User: A loop tyrosine flanked by aspartate and arginine marks this site on a rhodanese domain-containing protein. How do edits to a 63-residue minibinder fare against it?

Target: MQTQPLEKGVEITSSLTVEALEDVKAKGFKTVICNCKAGESDEFPDEAAYRQKAEAIGLHWVHIPVAPGDYRPADVEAFAQAMQQLPRPILAFCRSGKRATHLWAYAKRHTEQCDLAVLFSAAKAAGFDLEEHREGLENQPNE

Starting binder: QIPISQMNLSQRLLLGNLVIFLLDGGRPEDAAARFKGYSEADIEAILRIAQRSARRRARRRAQ

Predicted starting complex, target first:
Amino acid sequence: MQTQPLEKGVEITSSLTVEALEDVKAKGFKTVICNCKAGESDEFPDEAAYRQKAEAIGLHWVHIPVAPGDYRPADVEAFAQAMQQLPRPILAFCRSGKRATHLWAYAKRHTEQCDLAVLFSAAKAAGFDLEEHREGLENQPNE
Amino acid sequence: QIPISQMNLSQRLLLGNLVIFLLDGGRPEDAAARFKGYSEADIEAILRIAQRSARRRARRRAQ
Repeated sequence: MQTQPLEKGVEITSSLTVEALEDVKAKGFKTVICNCKAGESDEFPDEAAYRQKAEAIGLHWVHIPVAPGDYRPADVEAFAQAMQQLPRPILAFCRSGKRATHLWAYAKRHTEQCDLAVLFSAAKAAGFDLEEHREGLENQPNE
Repeated sequence: QIPISQMNLSQRLLLGNLVIFLLDGGRPEDAAARFKGYSEADIEAILRIAQRSARRRARRRAQ
């Protein structure tokens, strides 16, 4: 399993199997956020087996299902709450890591007013270009 | 008409969603059906901003 950092204590990865959660735990992660929708692929029919496995091995499990390019306020707020309230290190995943990266960026802007250059650089280092979301990210109030 | 500097979180997400939708070949007339749950007034107002942004970004991609 290969992960990419977005910030200290928050990393992303691509598709995980239920069995890979043991490796996630062994690597020291405390919280897993999943952005896959039930039935989106043969690899992710639903989250029930993942939740059961995570609970059995002591990982916090958060399911925030989103479609690519269709992010809603509740999704961003839930991602932000997970980062604020659950123990780090956090591993977030979807099929490619792209949805997780987008929600992270919106959450950082919404709750922390994180500088755009920092977000774009972190996403690029993780393999993702935020440019298509620039207008949605740019004009956050400083409060 | 909503200035970008005054958008709330919902409106900002809608802008980002619409830019991606258009860059991927989505038609403007399909936006309301694609993004049900957002305000129809917001979709109408923000779609114009998203169209300008998508056109600008498509030109940058061609460079």

Model: Every structure and binding outcome here is a prediction, with no measured affinity behind it. Each variant is compared with the parent, the best design so far.

User: Binder Arg12, in helix 1, rests against target Gly136. What does R12D do?

Model: Predicted affinity increases, and this variant becomes the parent. Asp12 keeps the Gly136 contact and hydrogen-bonds to target His110, which may outweigh the polar links that binder Ser53 and Arg56 lose with target Glu135.

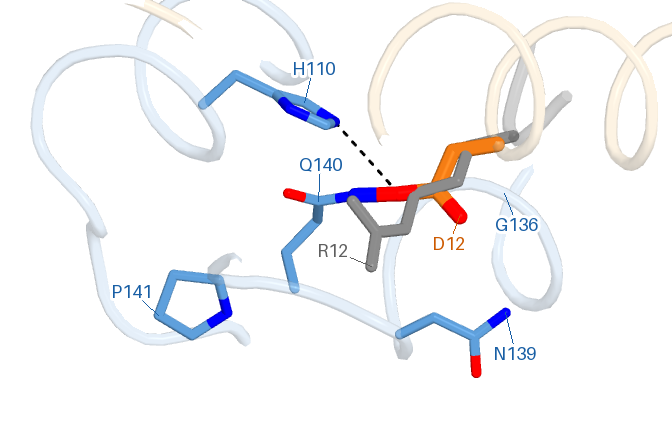
R12D, with the old side chain gray, the new one orange, and target residues including His110 and Gly136 blue. Here and below, any dashes link polar atoms that lie close in one sampled model; the description keeps to bonds found in a majority of the models.

User: Binder Asn17, in helix 1, touches target Gly69 and Asp70 and hydrogen-bonds to the backbone of Asp70 and Tyr71. What about N17R?

Model: It underperforms badly in silico, with no reliable binding mode. Arginine is probably too long to reproduce those backbone bonds.

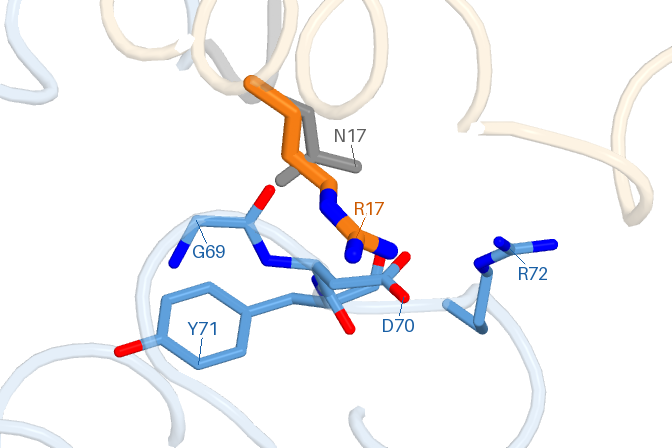
N17R beside target Gly69, Asp70, Tyr71 and Arg72.

User: And L15N, where the helix 1 leucine leans on target Glu135?

Model: Predicted affinity decreases sharply, and the binder's placement becomes uncertain. A short polar amide may be unable to cover the glutamate's carbon stem as leucine does.

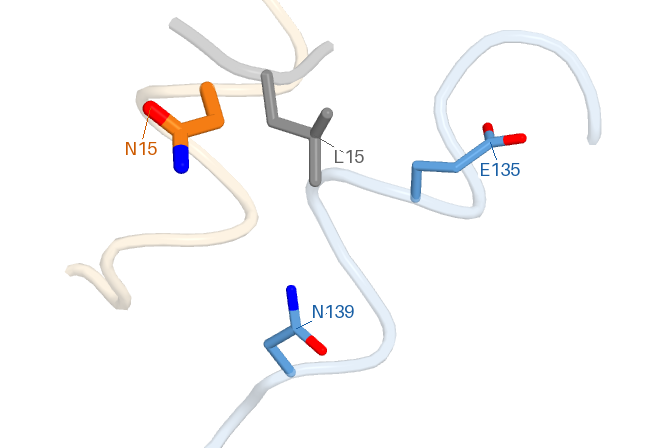
L15N near target Glu135 and Asn139.

User: Binder Leu13, also in helix 1, nestles among target Tyr71, Arg72, Pro73, Val76 and Tyr106. How does L13D fare?

Model: It is predicted to weaken binding greatly, and no convincing complex forms. Burying a charge in this largely nonpolar pocket is likely costly.

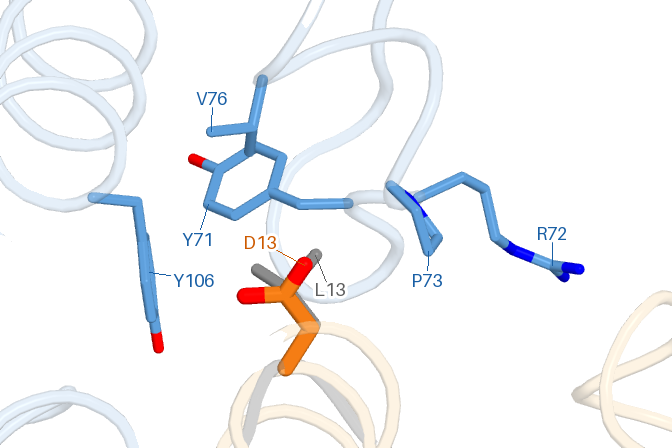
L13D among target Tyr71, Arg72, Pro73, Val76 and Tyr106.

User: Further along that helix, Ile20 contacts target Gly69 and His133. What follows from I20S?

Model: This variant outperforms the parent in silico, so R12D+I20S carries forward. Ser20 hydrogen-bonds to target Glu132, which binder Leu23 now touches too. A small hydroxyl seems to suit this acidic neighbor better than a branched hydrocarbon.

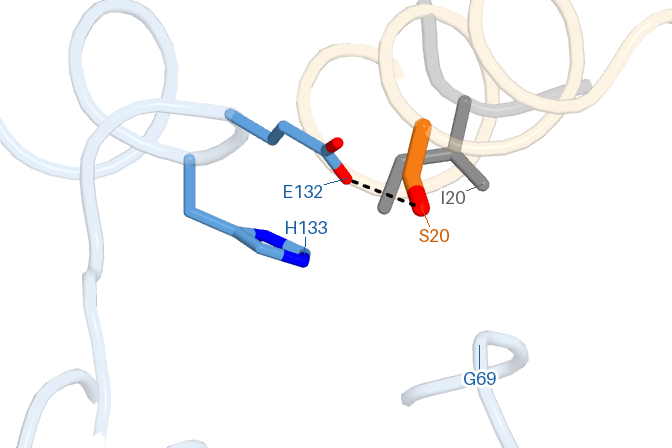
I20S with target Gly69, Glu132 and His133.

User: In this parent, binder Asn17 touches target Asp70 and bonds to the Tyr71 backbone. What does N17K give?

Model: A large decrease in predicted affinity, with no dependable pose. Lysine could in principle pair with Asp70, but that apparently cannot replace the amide's hydrogen bonding.

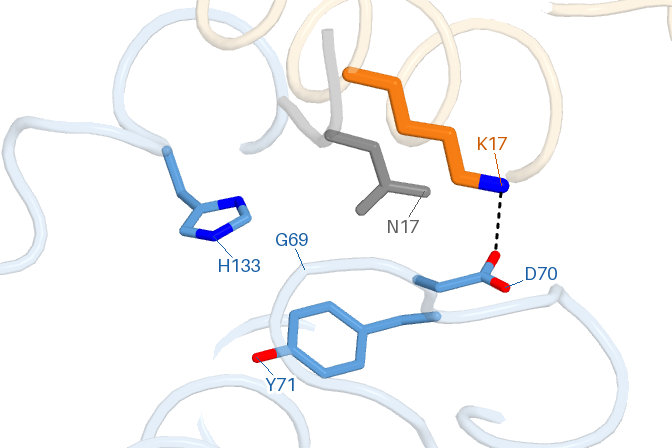
N17K near target Asp70, Tyr71 and His133.

User: What if N17Y puts a ring against that same target loop?

Model: The variant heavily underperforms in silico and finds no clear docking position. Tyrosine can hydrogen-bond, but its hydroxyl probably reaches well past the spot the amide occupies.

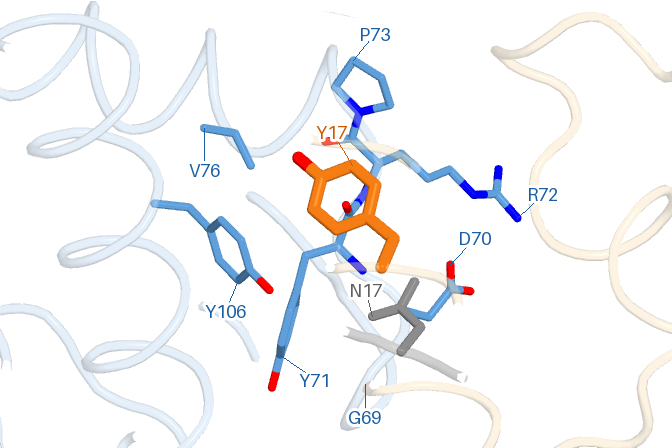
N17Y with target Asp70, Tyr71, Arg72 and Tyr106.

User: Binder Arg61, in helix 3, forms a salt bridge with target Glu132. What happens with R61D?

Model: Predicted affinity is about the same, and the parent stays. Asp61 has no lasting target contact, while binder Val19 and Ser53 now touch target Glu135. The bridge appears dispensable.

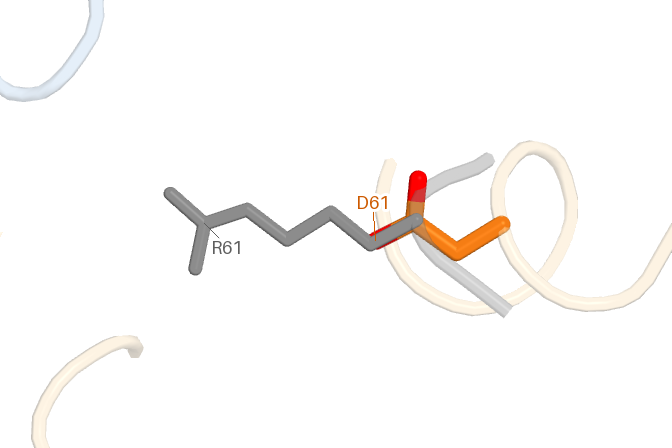
R61D on the binder.

User: Back at binder Leu15, against target Glu135, what about L15R?

Model: Binding is predicted to weaken. Arg15 still touches Glu135 but forms no salt bridge, and binder Asp12 loses its hold on target Asn139. Arginine's carbon chain may only partly substitute for leucine.

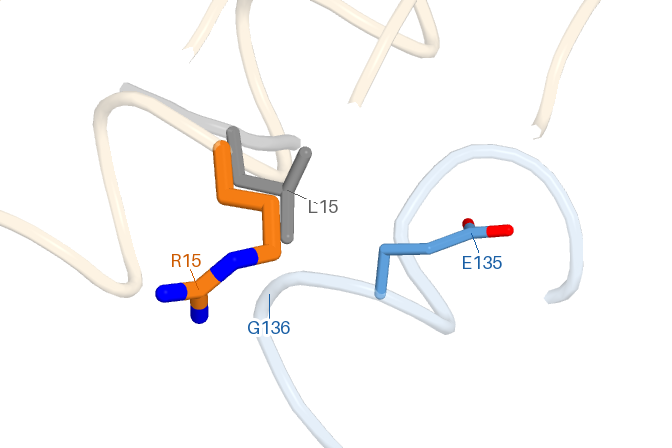
L15R beside target Glu135 and Gly136.

User: Binder Lys36, in a loop, hydrogen-bonds through its backbone to target Arg72. How does K36R compare?

Model: The two are level in silico, so lysine stays. Arg36 makes the same bond, as seems reasonable for a similar residue interacting through its main chain.

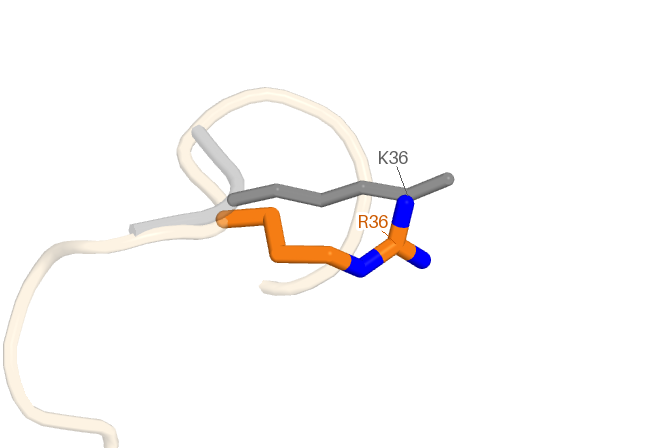
K36R on the binder.

User: And L15F, replacing the leucine on target Glu135 with an aromatic ring?

Model: Predicted binding hardly changes, and the edit is not kept. Phe15 also lies against Glu135. Alongside the asparagine and arginine results, this suggests that nonpolar surface matters more here than exact shape.

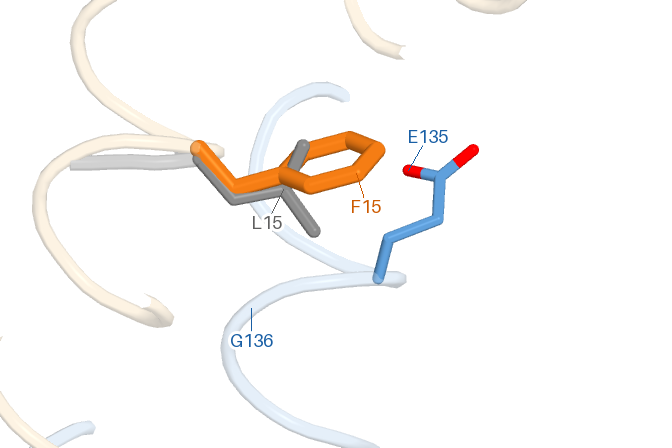
L15F beside target Glu135 and Gly136.

User: N17I roughly preserves the size of the asparagine that meets target Asp70 and Tyr71. What is the result?

Model: Predicted affinity decreases steeply, leaving no trustworthy complex. Isoleucine's side chain cannot hydrogen-bond, so the position seems to need polarity as well as a short reach.

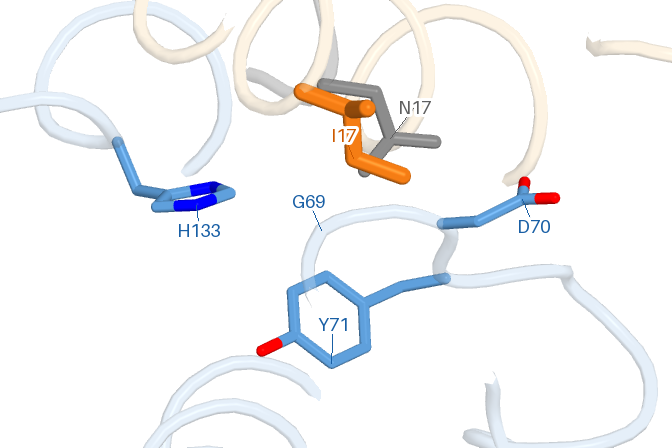
N17I near target Gly69, Asp70 and Tyr71.

User: Binder Gly16, in helix 1, only grazes target Tyr106, Glu132 and His133. What does G16S do?

Model: It underperforms by a wide margin in silico. Ser16 hydrogen-bonds to Tyr106 and touches His133, but binder Asp12 loses its bond to target Asn139, and binder Ser20 its packing against Glu132. Even a small side chain may disturb the helix's close fit.

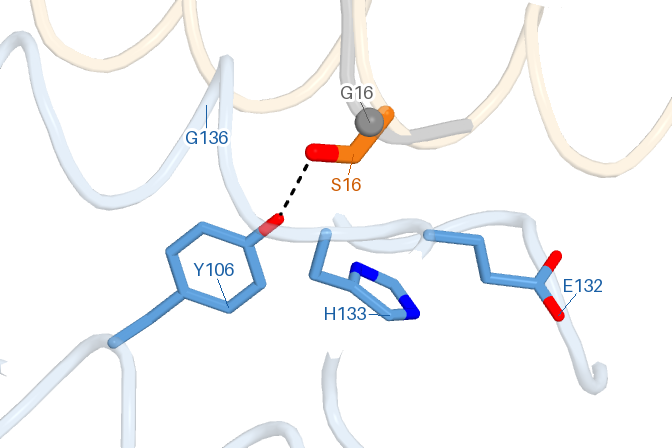
G16S among target Tyr106, Glu132, His133 and Gly136.

User: What about K36F, at the loop lysine whose backbone bonds to target Arg72?

Model: Much weaker binding is predicted, with no settled arrangement. The backbone contact alone does not explain this. Since arginine is tolerated, the loop may need a flexible, positive residue.

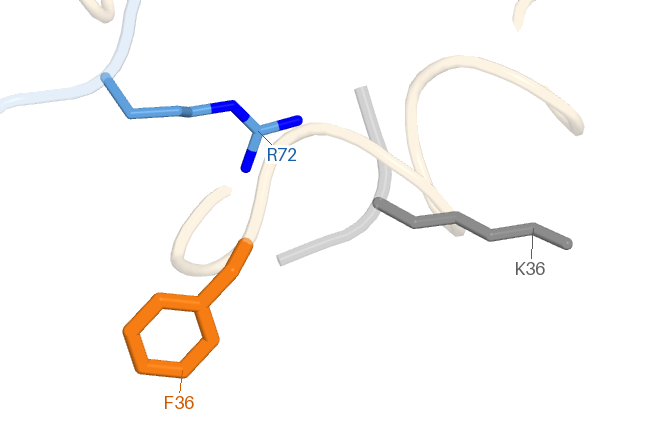
K36F near target Arg72.

User: Binder Asp12 now hydrogen-bonds to target His110 and Asn139 and touches Gly136. What if D12R restores arginine?

Model: Predicted affinity increases, making this the parent. Arg12 lies against Gly136 and Asn139 without those hydrogen bonds, so the contacts do not readily explain the gain. The opposite edit helps when the binder has Ile20, suggesting that the preference here depends on position 20.

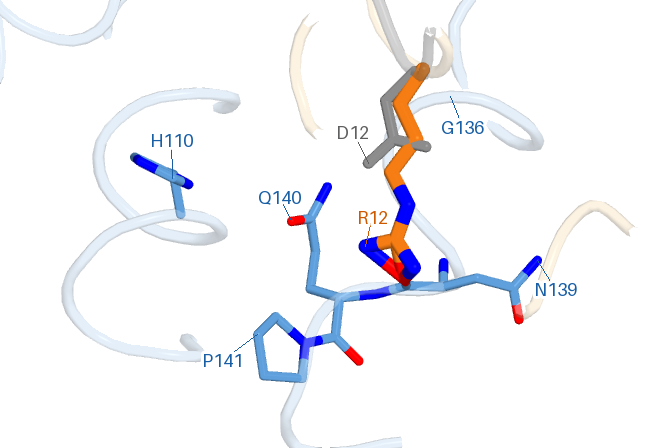
D12R with target His110, Gly136 and Asn139.

User: Binder Gly16 still just brushes target Tyr106, Glu132 and His133. How does G16L fare?

Model: It is predicted to weaken binding severely. Leu16 reaches target Tyr71, Tyr106 and His133, but binder Val19 and Ser20 lose contact with Glu132. As with serine, added bulk seems to cost neighboring interactions.

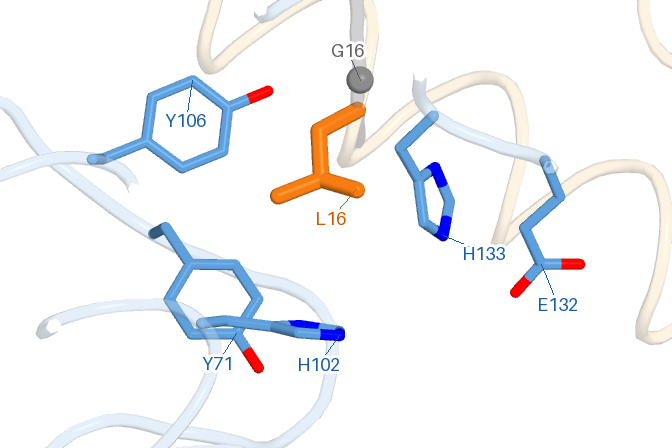
G16L among target Tyr71, Tyr106, Glu132 and His133.

User: Which design ranks highest overall?

Model: The one carrying I20S alone, since the edits at position 12 cancel. It far outperforms the start in silico, with a confidently predicted interface.

Its sequence: QIPISQMNLSQRLLLGNLVSFLLDGGRPEDAAARFKGYSEADIEAILRIAQRSARRRARRRAQ

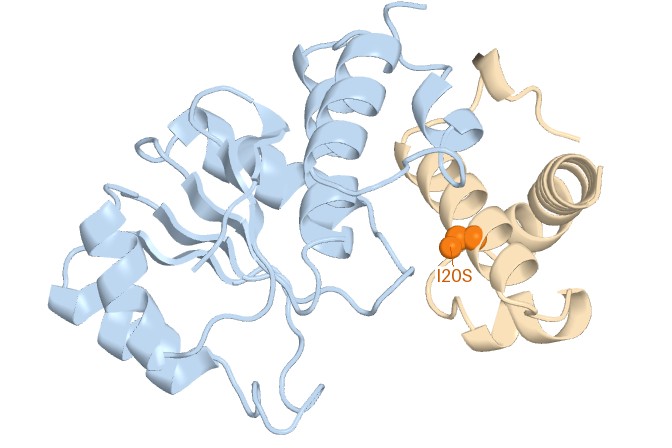
The whole complex, with the target pale blue, the binder pale orange and the I20S side chain as orange spheres.

User: So what does this target want from a binder?

Model: The predictions favor a closely seated helix 1. On the binder, that means Leu13 in the pocket by target Pro73, Val76 and Tyr106, Asn17 bonding to the backbone of target Tyr71, and glycine at 16. Serine at 20 suits target Glu132, and leucine or phenylalanine at 15 covers target Glu135. Position 12 appears to depend on context, with arginine preferred alongside Ser20.

Around that helix, binder Arg34 pairs with target Asp70, and binder Arg56 and Arg57 with target Glu135, though no variant edits these positions. Binder position 36 accepts lysine or arginine, and 61 tolerates charge reversal.

The predictions disfavor aspartate at 13, polar or charged replacements at 15, added bulk at 16, long or nonpolar substitutes at 17, and phenylalanine at 36.